# Designing a minibinder against protein spaetzle

The target is protein spaetzle from Attini.

Target sequence: MKQTFCEDVPNYPQEFVNQMLAKNSSLLNYAYEDVLALSPRFDNEEEPLCLSMERLIRPRMAINMKNQWMYIVQAGQNFTQSIRIETCREQGGKCRMIDDFAEGYVTMCKQKFIYRVLSAVSENGEIIRDYFRFPASCCCHVQFQAIEEKARIRSFS

Starting binder sequence: DEEIKELLKDIKEFLDKSKNEKVKKLLFKLNMKVGAMYADGDDDDLEEMIEEFKKIAKKYPNQ

Predicted structure:
Amino acid sequence: MKQTFCEDVPNYPQEFVNQMLAKNSSLLNYAYEDVLALSPRFDNEEEPLCLSMERLIRPRMAINMKNQWMYIVQAGQNFTQSIRIETCREQGGKCRMIDDFAEGYVTMCKQKFIYRVLSAVSENGEIIRDYFRFPASCCCHVQFQAIEEKARIRSFS
Amino acid sequence: DEEIKELLKDIKEFLDKSKNEKVKKLLFKLNMKVGAMYADGDDDDLEEMIEEFKKIAKKYPNQ
């Protein structure tokens, strides 16, 4: 699975970013931090079909809708952009708890992405707002498999 | 990848020292290209970026 963001960017151009923020202090109003509001427990009556990991990240580079990597504005306590992501533990693995779903069908866990608006530095060295691609959820998908070589799936316990 | 990290370090050093806005724009644009190579893990253009950095450093000596 190809990454869409980096938190640890070697020699991040911090001084350049700080200078750009200082030129227009109104940009500080765009700082934003997601919160982790949900921590469900698996011992209840509901369990996920696809295991995932949820965390807050502070990206320093990310890829936009045009597949361009850009530096994301981060300046510590002065300016923070944190977002919640959710990544599949096993992208492409079988969905849990579903055996013998239906004849000819397979299940798989797929990493879903969402675009989030963040302040970033353009090629011209100006701070702009753009859409960046992040892992958002891990969903079970069902697909008909056209390969009929397999033996008939046994029905009933 | 150590070569990409070294190039990023060199570019950042020049960028932080520069007071010429035209040079800052050139260095930042190059820095973003090299940073993208690091993030993407594709170093096909590394030699081209090194040569571009050398040209900028030569044309605009440390001022």

All structures and binding effects described here are predicted by computer, not measured in a laboratory.

1. The starting binder is our first reference, and the first substitution is Y38K. Y38, in the binder's second helix, rests against target P10. For the binder carrying Y38K, association with the target is predicted to be strongly disfavored relative to the reference. The lysine finds no stable partner, and although a few contacts form elsewhere, others disappear, including that of binder K5 with target P10. Aromatic rings stack well on proline, and a flexible, charged chain is probably a poor stand-in.

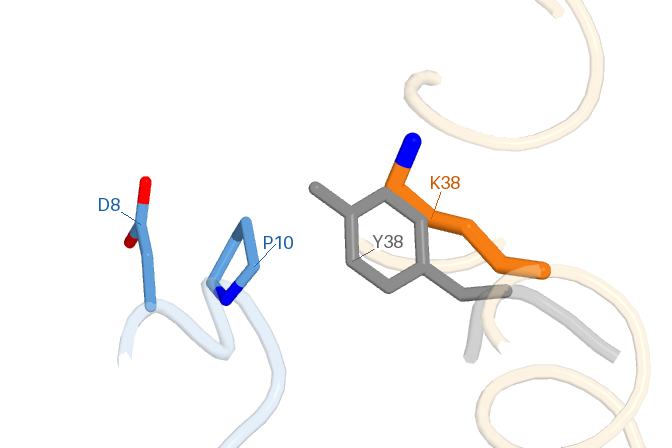
Y38K with target D8 and P10, showing the old side chain in gray, the new one in orange and the target's residues in blue. These views use one predicted model apiece and draw its polar contacts as dashes; some don't hold up in repeat predictions, and the text doesn't count them.

2. K24H replaces a second-helix lysine that hydrogen bonds to target Q19. Here's what K24H does to this binder: it lowers predicted affinity. The histidine makes no lasting contact with the target, plausibly because it is too short to reach where the lysine does.

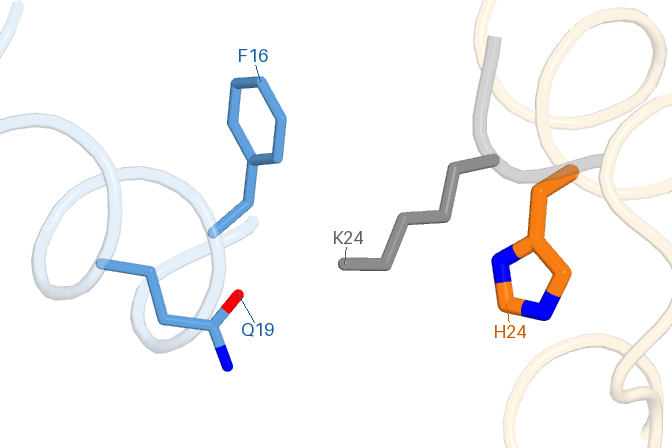
K24H with target F16 and Q19.

3. This variant pairs L8Y with N31R. L8, in the first helix, only grazes target P10, N11 and Y71, while N31, in the second, lies against target Y71 and shares a backbone hydrogen bond with it. Under these substitutions, the computed affinity moves downward. Yet the tyrosine settles against target P10 and N11, and the arginine hydrogen bonds to the backbone of target N11 and Y12 and reaches P13. Binder K5 loses target P10. Fitting in two larger side chains may cost more than the new contacts return, though neither can be blamed alone.

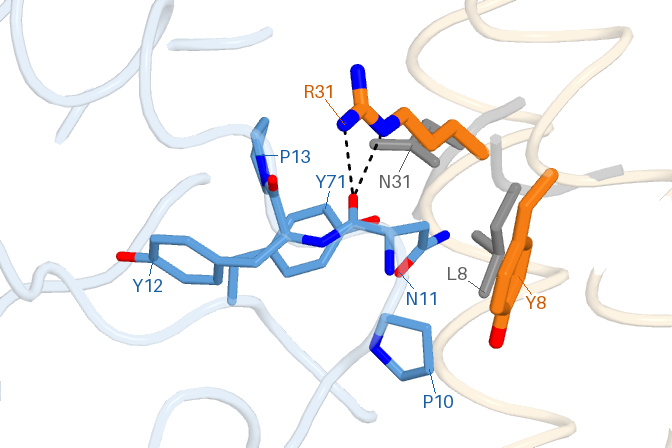
N31R and L8Y with target P10, N11, Y12, P13 and Y71.

4. Y38F removes just the hydroxyl from the binder ring that sits on target P10. With this variant, predicted affinity decreases sharply relative to the reference. The phenylalanine still sits on that proline, so the contacts do not explain the loss. It appears that simply having an aromatic ring here is not enough.

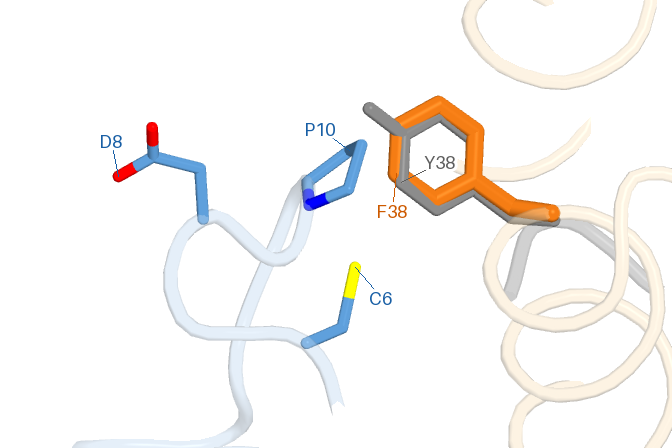
Y38F with target C6, D8 and P10.

5. K25R and A39H both alter the second helix, where K25 brushes target N124 and A39 lies against target W69. For the binder carrying both, modelled association is disfavored relative to the reference. The arginine forms a salt bridge with target E126 and a hydrogen bond to the N124 backbone, but also comes near the positive target K23. The histidine touches target C6, M61 and W69, and binder N31 loses its backbone hydrogen bond with target Y71. Charge repulsion or crowding could be outweighing the gains.

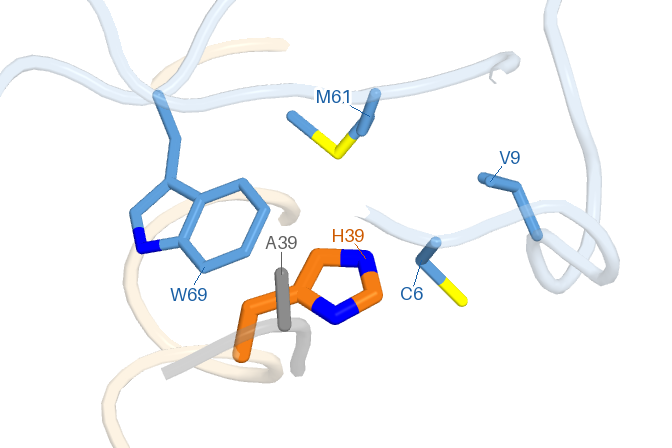
A39H with target C6, V9, M61 and W69.

6. K12D reverses the charge of a first-helix lysine that lies along target N11 and Y12. Here's what it does in the prediction: it lowers affinity. The aspartate holds on to neither residue. Lysine offers a long hydrocarbon stem as well as a charge, and losing either could matter.

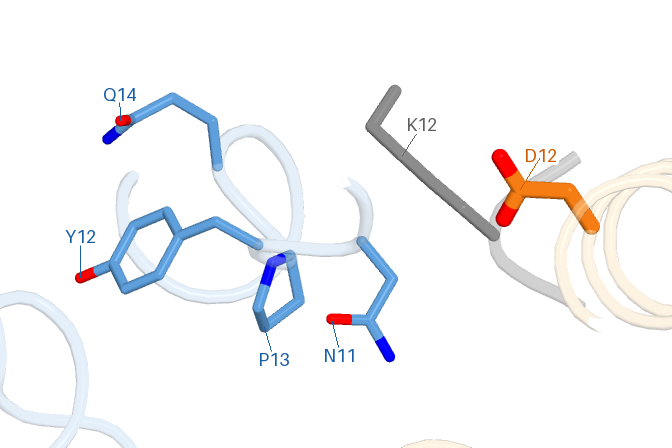
K12D with target N11, Y12, P13 and Q14.

7. K12M gives the same position, beside target N11 and Y12, a long but uncharged side chain. Under K12M, the expected affinity moves downward. Methionine keeps the contact with target N11 but trades Y12 for P13. Taken with K12D, this suggests that length alone is insufficient, and that the positive charge or the fit against target Y12 contributes.

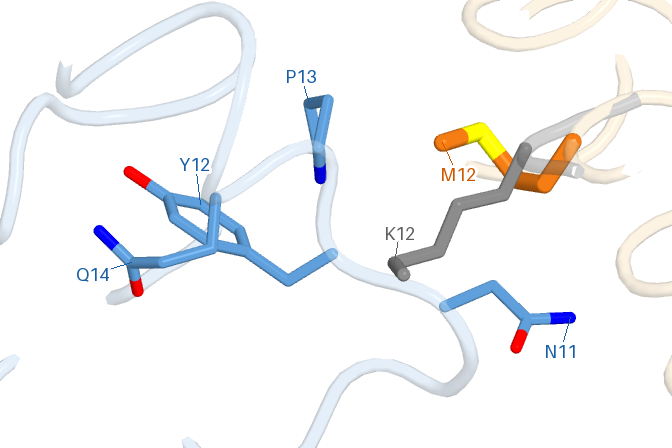
K12M with target N11, Y12, P13 and Q14.

8. Next, D16H is combined with K24H. D16, in the first helix, skims target E15 and F16, and binder K24 has its hydrogen bond to target Q19. The variant's computed affinity is decreased relative to the reference. Neither histidine engages the target steadily. Binder L8 gains contact with target N11, while binder F28 slips away from target G125. Since K24H is unfavorable alone, it may account for the loss, leaving the effect of D16H uncertain.

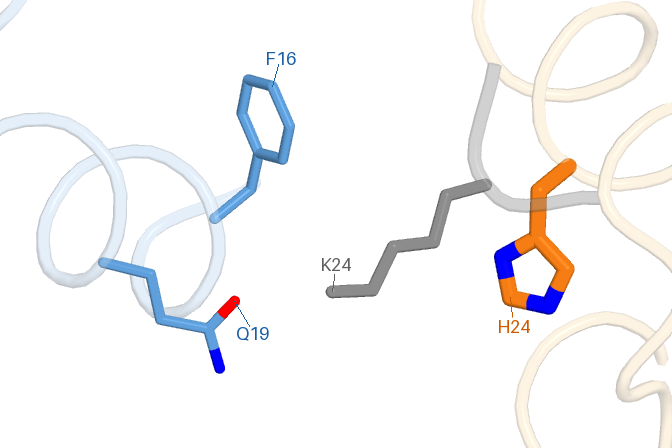
K24H with target F16 and Q19.

9. K9I and K25Y replace two binder lysines: K9, in the first helix, leans on target N11, and K25 is only just in reach of target N124. For the binder carrying this pair, association is predicted to be heavily disfavored. Neither new side chain finds a consistent partner. The lost contact with target N11 may matter, as may swapping two positive charges for more hydrophobic groups with nothing on the target to cover.

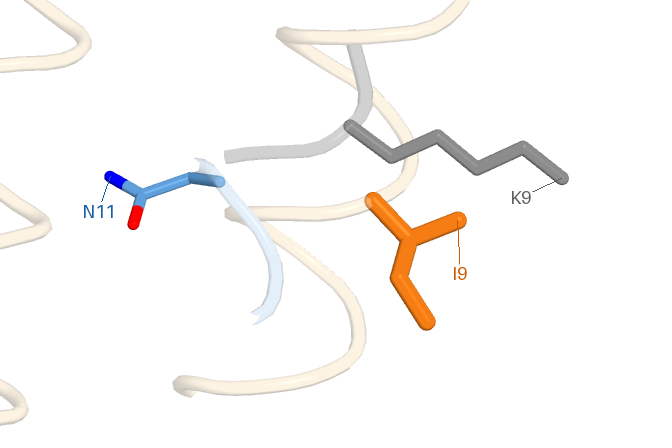
K9I with target N11.

10. F28D and N31I change the middle of the second helix. Binder F28 nestles among target F16, Y71, V121 and G125, and binder N31 also engages Y71. Here's what the pair does: it greatly lowers predicted affinity. The binder can no longer be placed reliably on the target, so there are no new contacts to interpret. Putting a charged aspartate into a largely hydrophobic patch is a likely cause, although N31I may contribute.

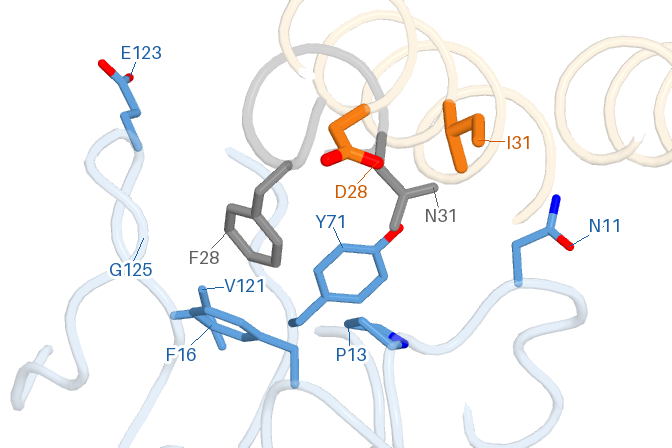
F28D and N31I with target N11, P13, F16, Y71, V121, E123 and G125.

11. K24N and A39N put asparagine at two second-helix positions, which contact target Q19 and W69 respectively. Under these substitutions, modelled affinity moves far downward. Again the bound arrangement is too uncertain to read. Asparagine may be too short at position 24 and too polar beside the target's tryptophan at 39, but the two effects cannot be separated.

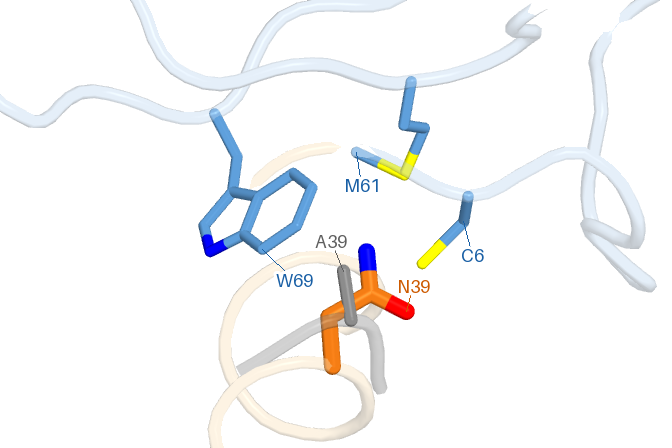
A39N with target C6, M61 and W69.

12. E21L and K29R alter second-helix residues at the fringe of the interface, with E21 faintly touching target K23 and K29 doing the same with target E123. With this variant, predicted affinity increases, and the design with both substitutions becomes the reference. The arginine lies against target E123, while the leucine has no stable target contact. Elsewhere, binder D16 meets target E15, and binder K24 meets target F16. Binder F28 also reaches target P13, but it does so in many losing variants too. Arginine beside an acidic residue is an appealing explanation, though leucine could help indirectly by stabilizing the helix.

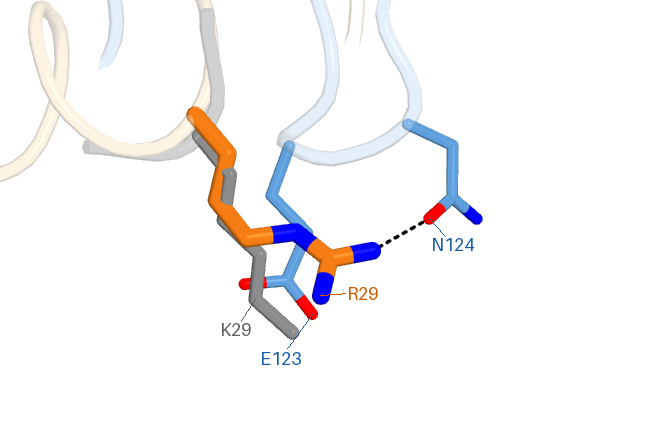
K29R with target E123 and N124.

13. L15R places a charge in the first helix, where L15 presses against target F16. For the binder carrying L15R, computed association is strongly disfavored relative to the new reference. The arginine makes no steady contact, and its neighbors rearrange: binder L8 and N31 gain interactions with target N11, while binder K9 loses that residue and binder K12 loses target Y12. The target's F16 probably needs a nonpolar partner here.

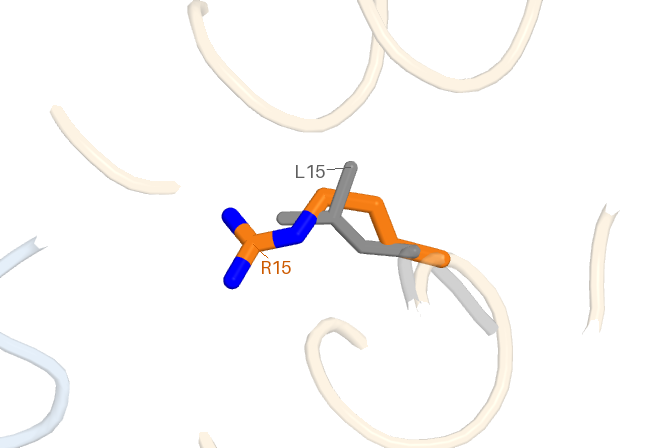
L15R, with the old binder laid onto the new pose and no target residue close enough to draw.

14. M32L exchanges one hydrophobic residue for another in the second helix, where M32 touches target Y71, S122 and E123. Here's what M32L does to this binder: it raises predicted affinity, so it joins the reference. Leucine keeps target Y71 and E123 and picks up M70 in place of S122. Its branched shape may fit this surface better, and it has less flexibility to give up on binding than methionine.

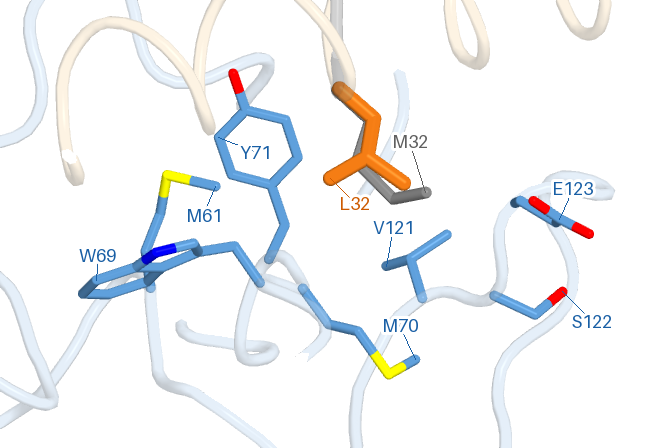
M32L with target M61, W69, M70, Y71, V121, S122 and E123.

15. E48D shortens an acidic side chain in the third helix that has no regular contact with the target. Under E48D, the expected affinity hardly moves, and the reference keeps E48. The aspartate also stays clear of the target, which fits a change that preserves charge away from the interface.

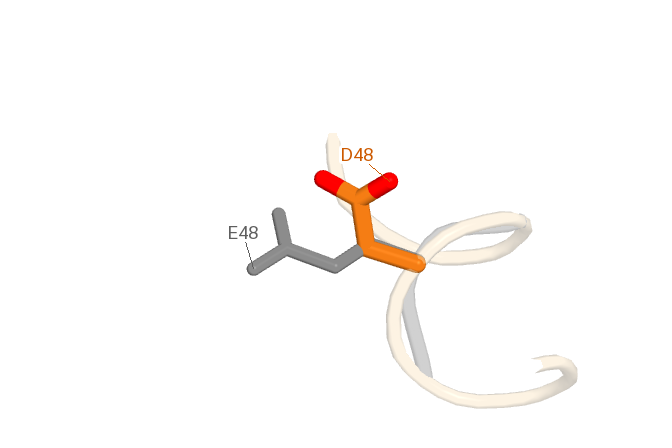
E48D, with no target residue close enough to draw.

16. K9R and Y38W revisit the binder residues that rest on target N11 and P10, respectively. This variant's modelled affinity is increased relative to the reference, and both substitutions are carried forward. The arginine maintains the contact with target N11, while the tryptophan spreads across target C6, V9 and P10. That broader coverage, which neither lysine nor phenylalanine achieves at position 38, is a plausible source of the gain. However, Y38W is not tested apart from K9R.

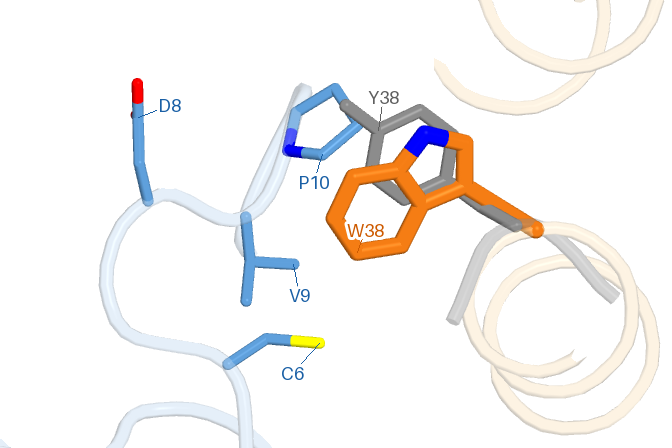
Y38W with target C6, D8, V9 and P10.

17. G41V adds a side chain in the loop after the second helix, where G41 has no persistent target contact. For the binder carrying G41V, association is predicted to be much less favorable than for the reference. Valine does not engage the target either, but other contacts shift. Binder D40 trades its hydrogen bond to target W69 for a backbone one with target K2, and binder K24 loses target Q19. Glycine allows backbone angles that valine resists, so a strained loop may be disturbing the adjoining helix.

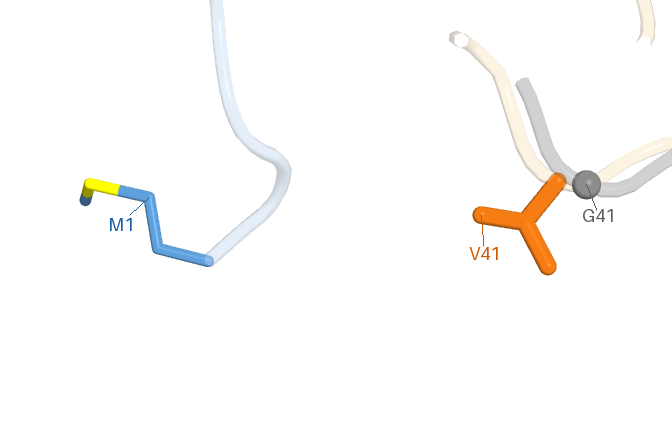
G41V with target M1.

18. D16R and K25N each change a residue that sits near a like charge. Binder D16 touches target E15, and binder K25 now lies near target K23 while forming a salt bridge with target E126. Here's what the pair does: it lowers computed affinity substantially. Neither replacement holds a contact, so the salt bridge disappears along with the repulsions. Binder K5 and R9 also let go of the target's P10 and N11 segment, although binder L8 and N31 gain contacts there. The lost interactions probably outweigh any electrostatic relief, and the reference stands.

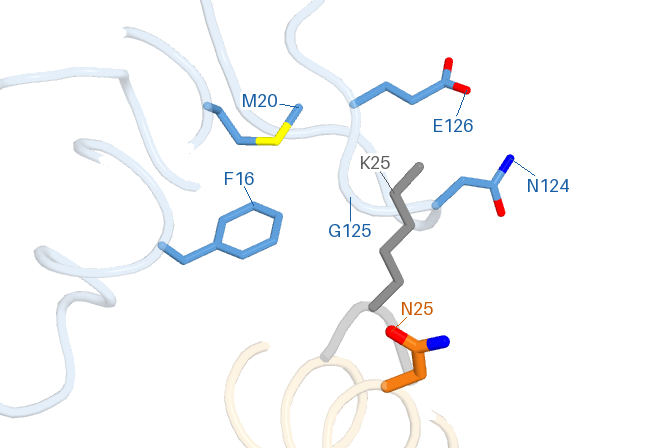
K25N with target F16, M20, N124, G125 and E126.

The best design overall is variant 16, which carries K9R, E21L, K29R, M32L and Y38W. It is predicted to bind far better than the starting binder, and its interface is modelled with confidence.

Final binder sequence: DEEIKELLRDIKEFLDKSKNLKVKKLLFRLNLKVGAMWADGDDDDLEEMIEEFKKIAKKYPNQ

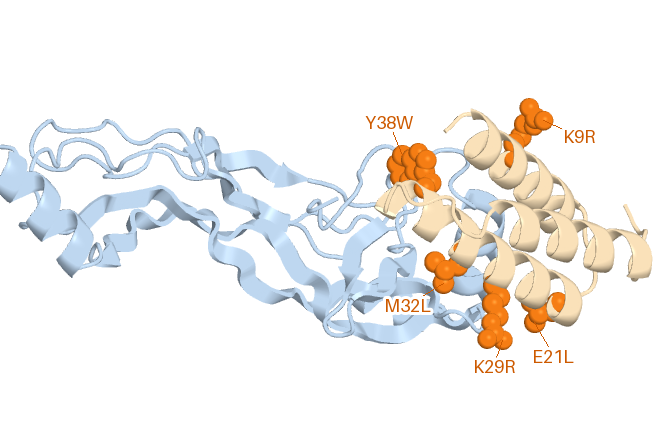
The whole final complex, with the target in pale blue, the binder in pale orange and the side chains that differ from the start as orange spheres.

So what does this target want from a binder? The predictions favor a hydrophobic center supplied by the first two helices: leucine at 15 against target F16, phenylalanine at 28 among target P13, F16, Y71 and V121, and leucine at 32 against target M70 and Y71. Farther along, the favored design has a broad tryptophan at 38 over target C6, V9 and P10, and a small alanine at 39 against target W69.

Around that center, the predictions favor long, positive side chains. Binder R9 and K12 lie along target N11, binder K24 reaches target F16 and Q19, and binder K25 and R29 form salt bridges with target E126 and E123. Binder N31 and D40 add hydrogen bonds to target Y71 and W69. The evidence is most direct for binder K12, L15, K24, L32 and the loop's G41, each tested by a single substitution. The other preferences rest on paired changes or on the modelled structure.

The predictions argue against putting charge into the hydrophobic contacts, shortening the interface lysines or replacing the loop glycine with valine. They also give little reason to add bulk just to make more contacts, since several variants gain interactions and still lose predicted affinity.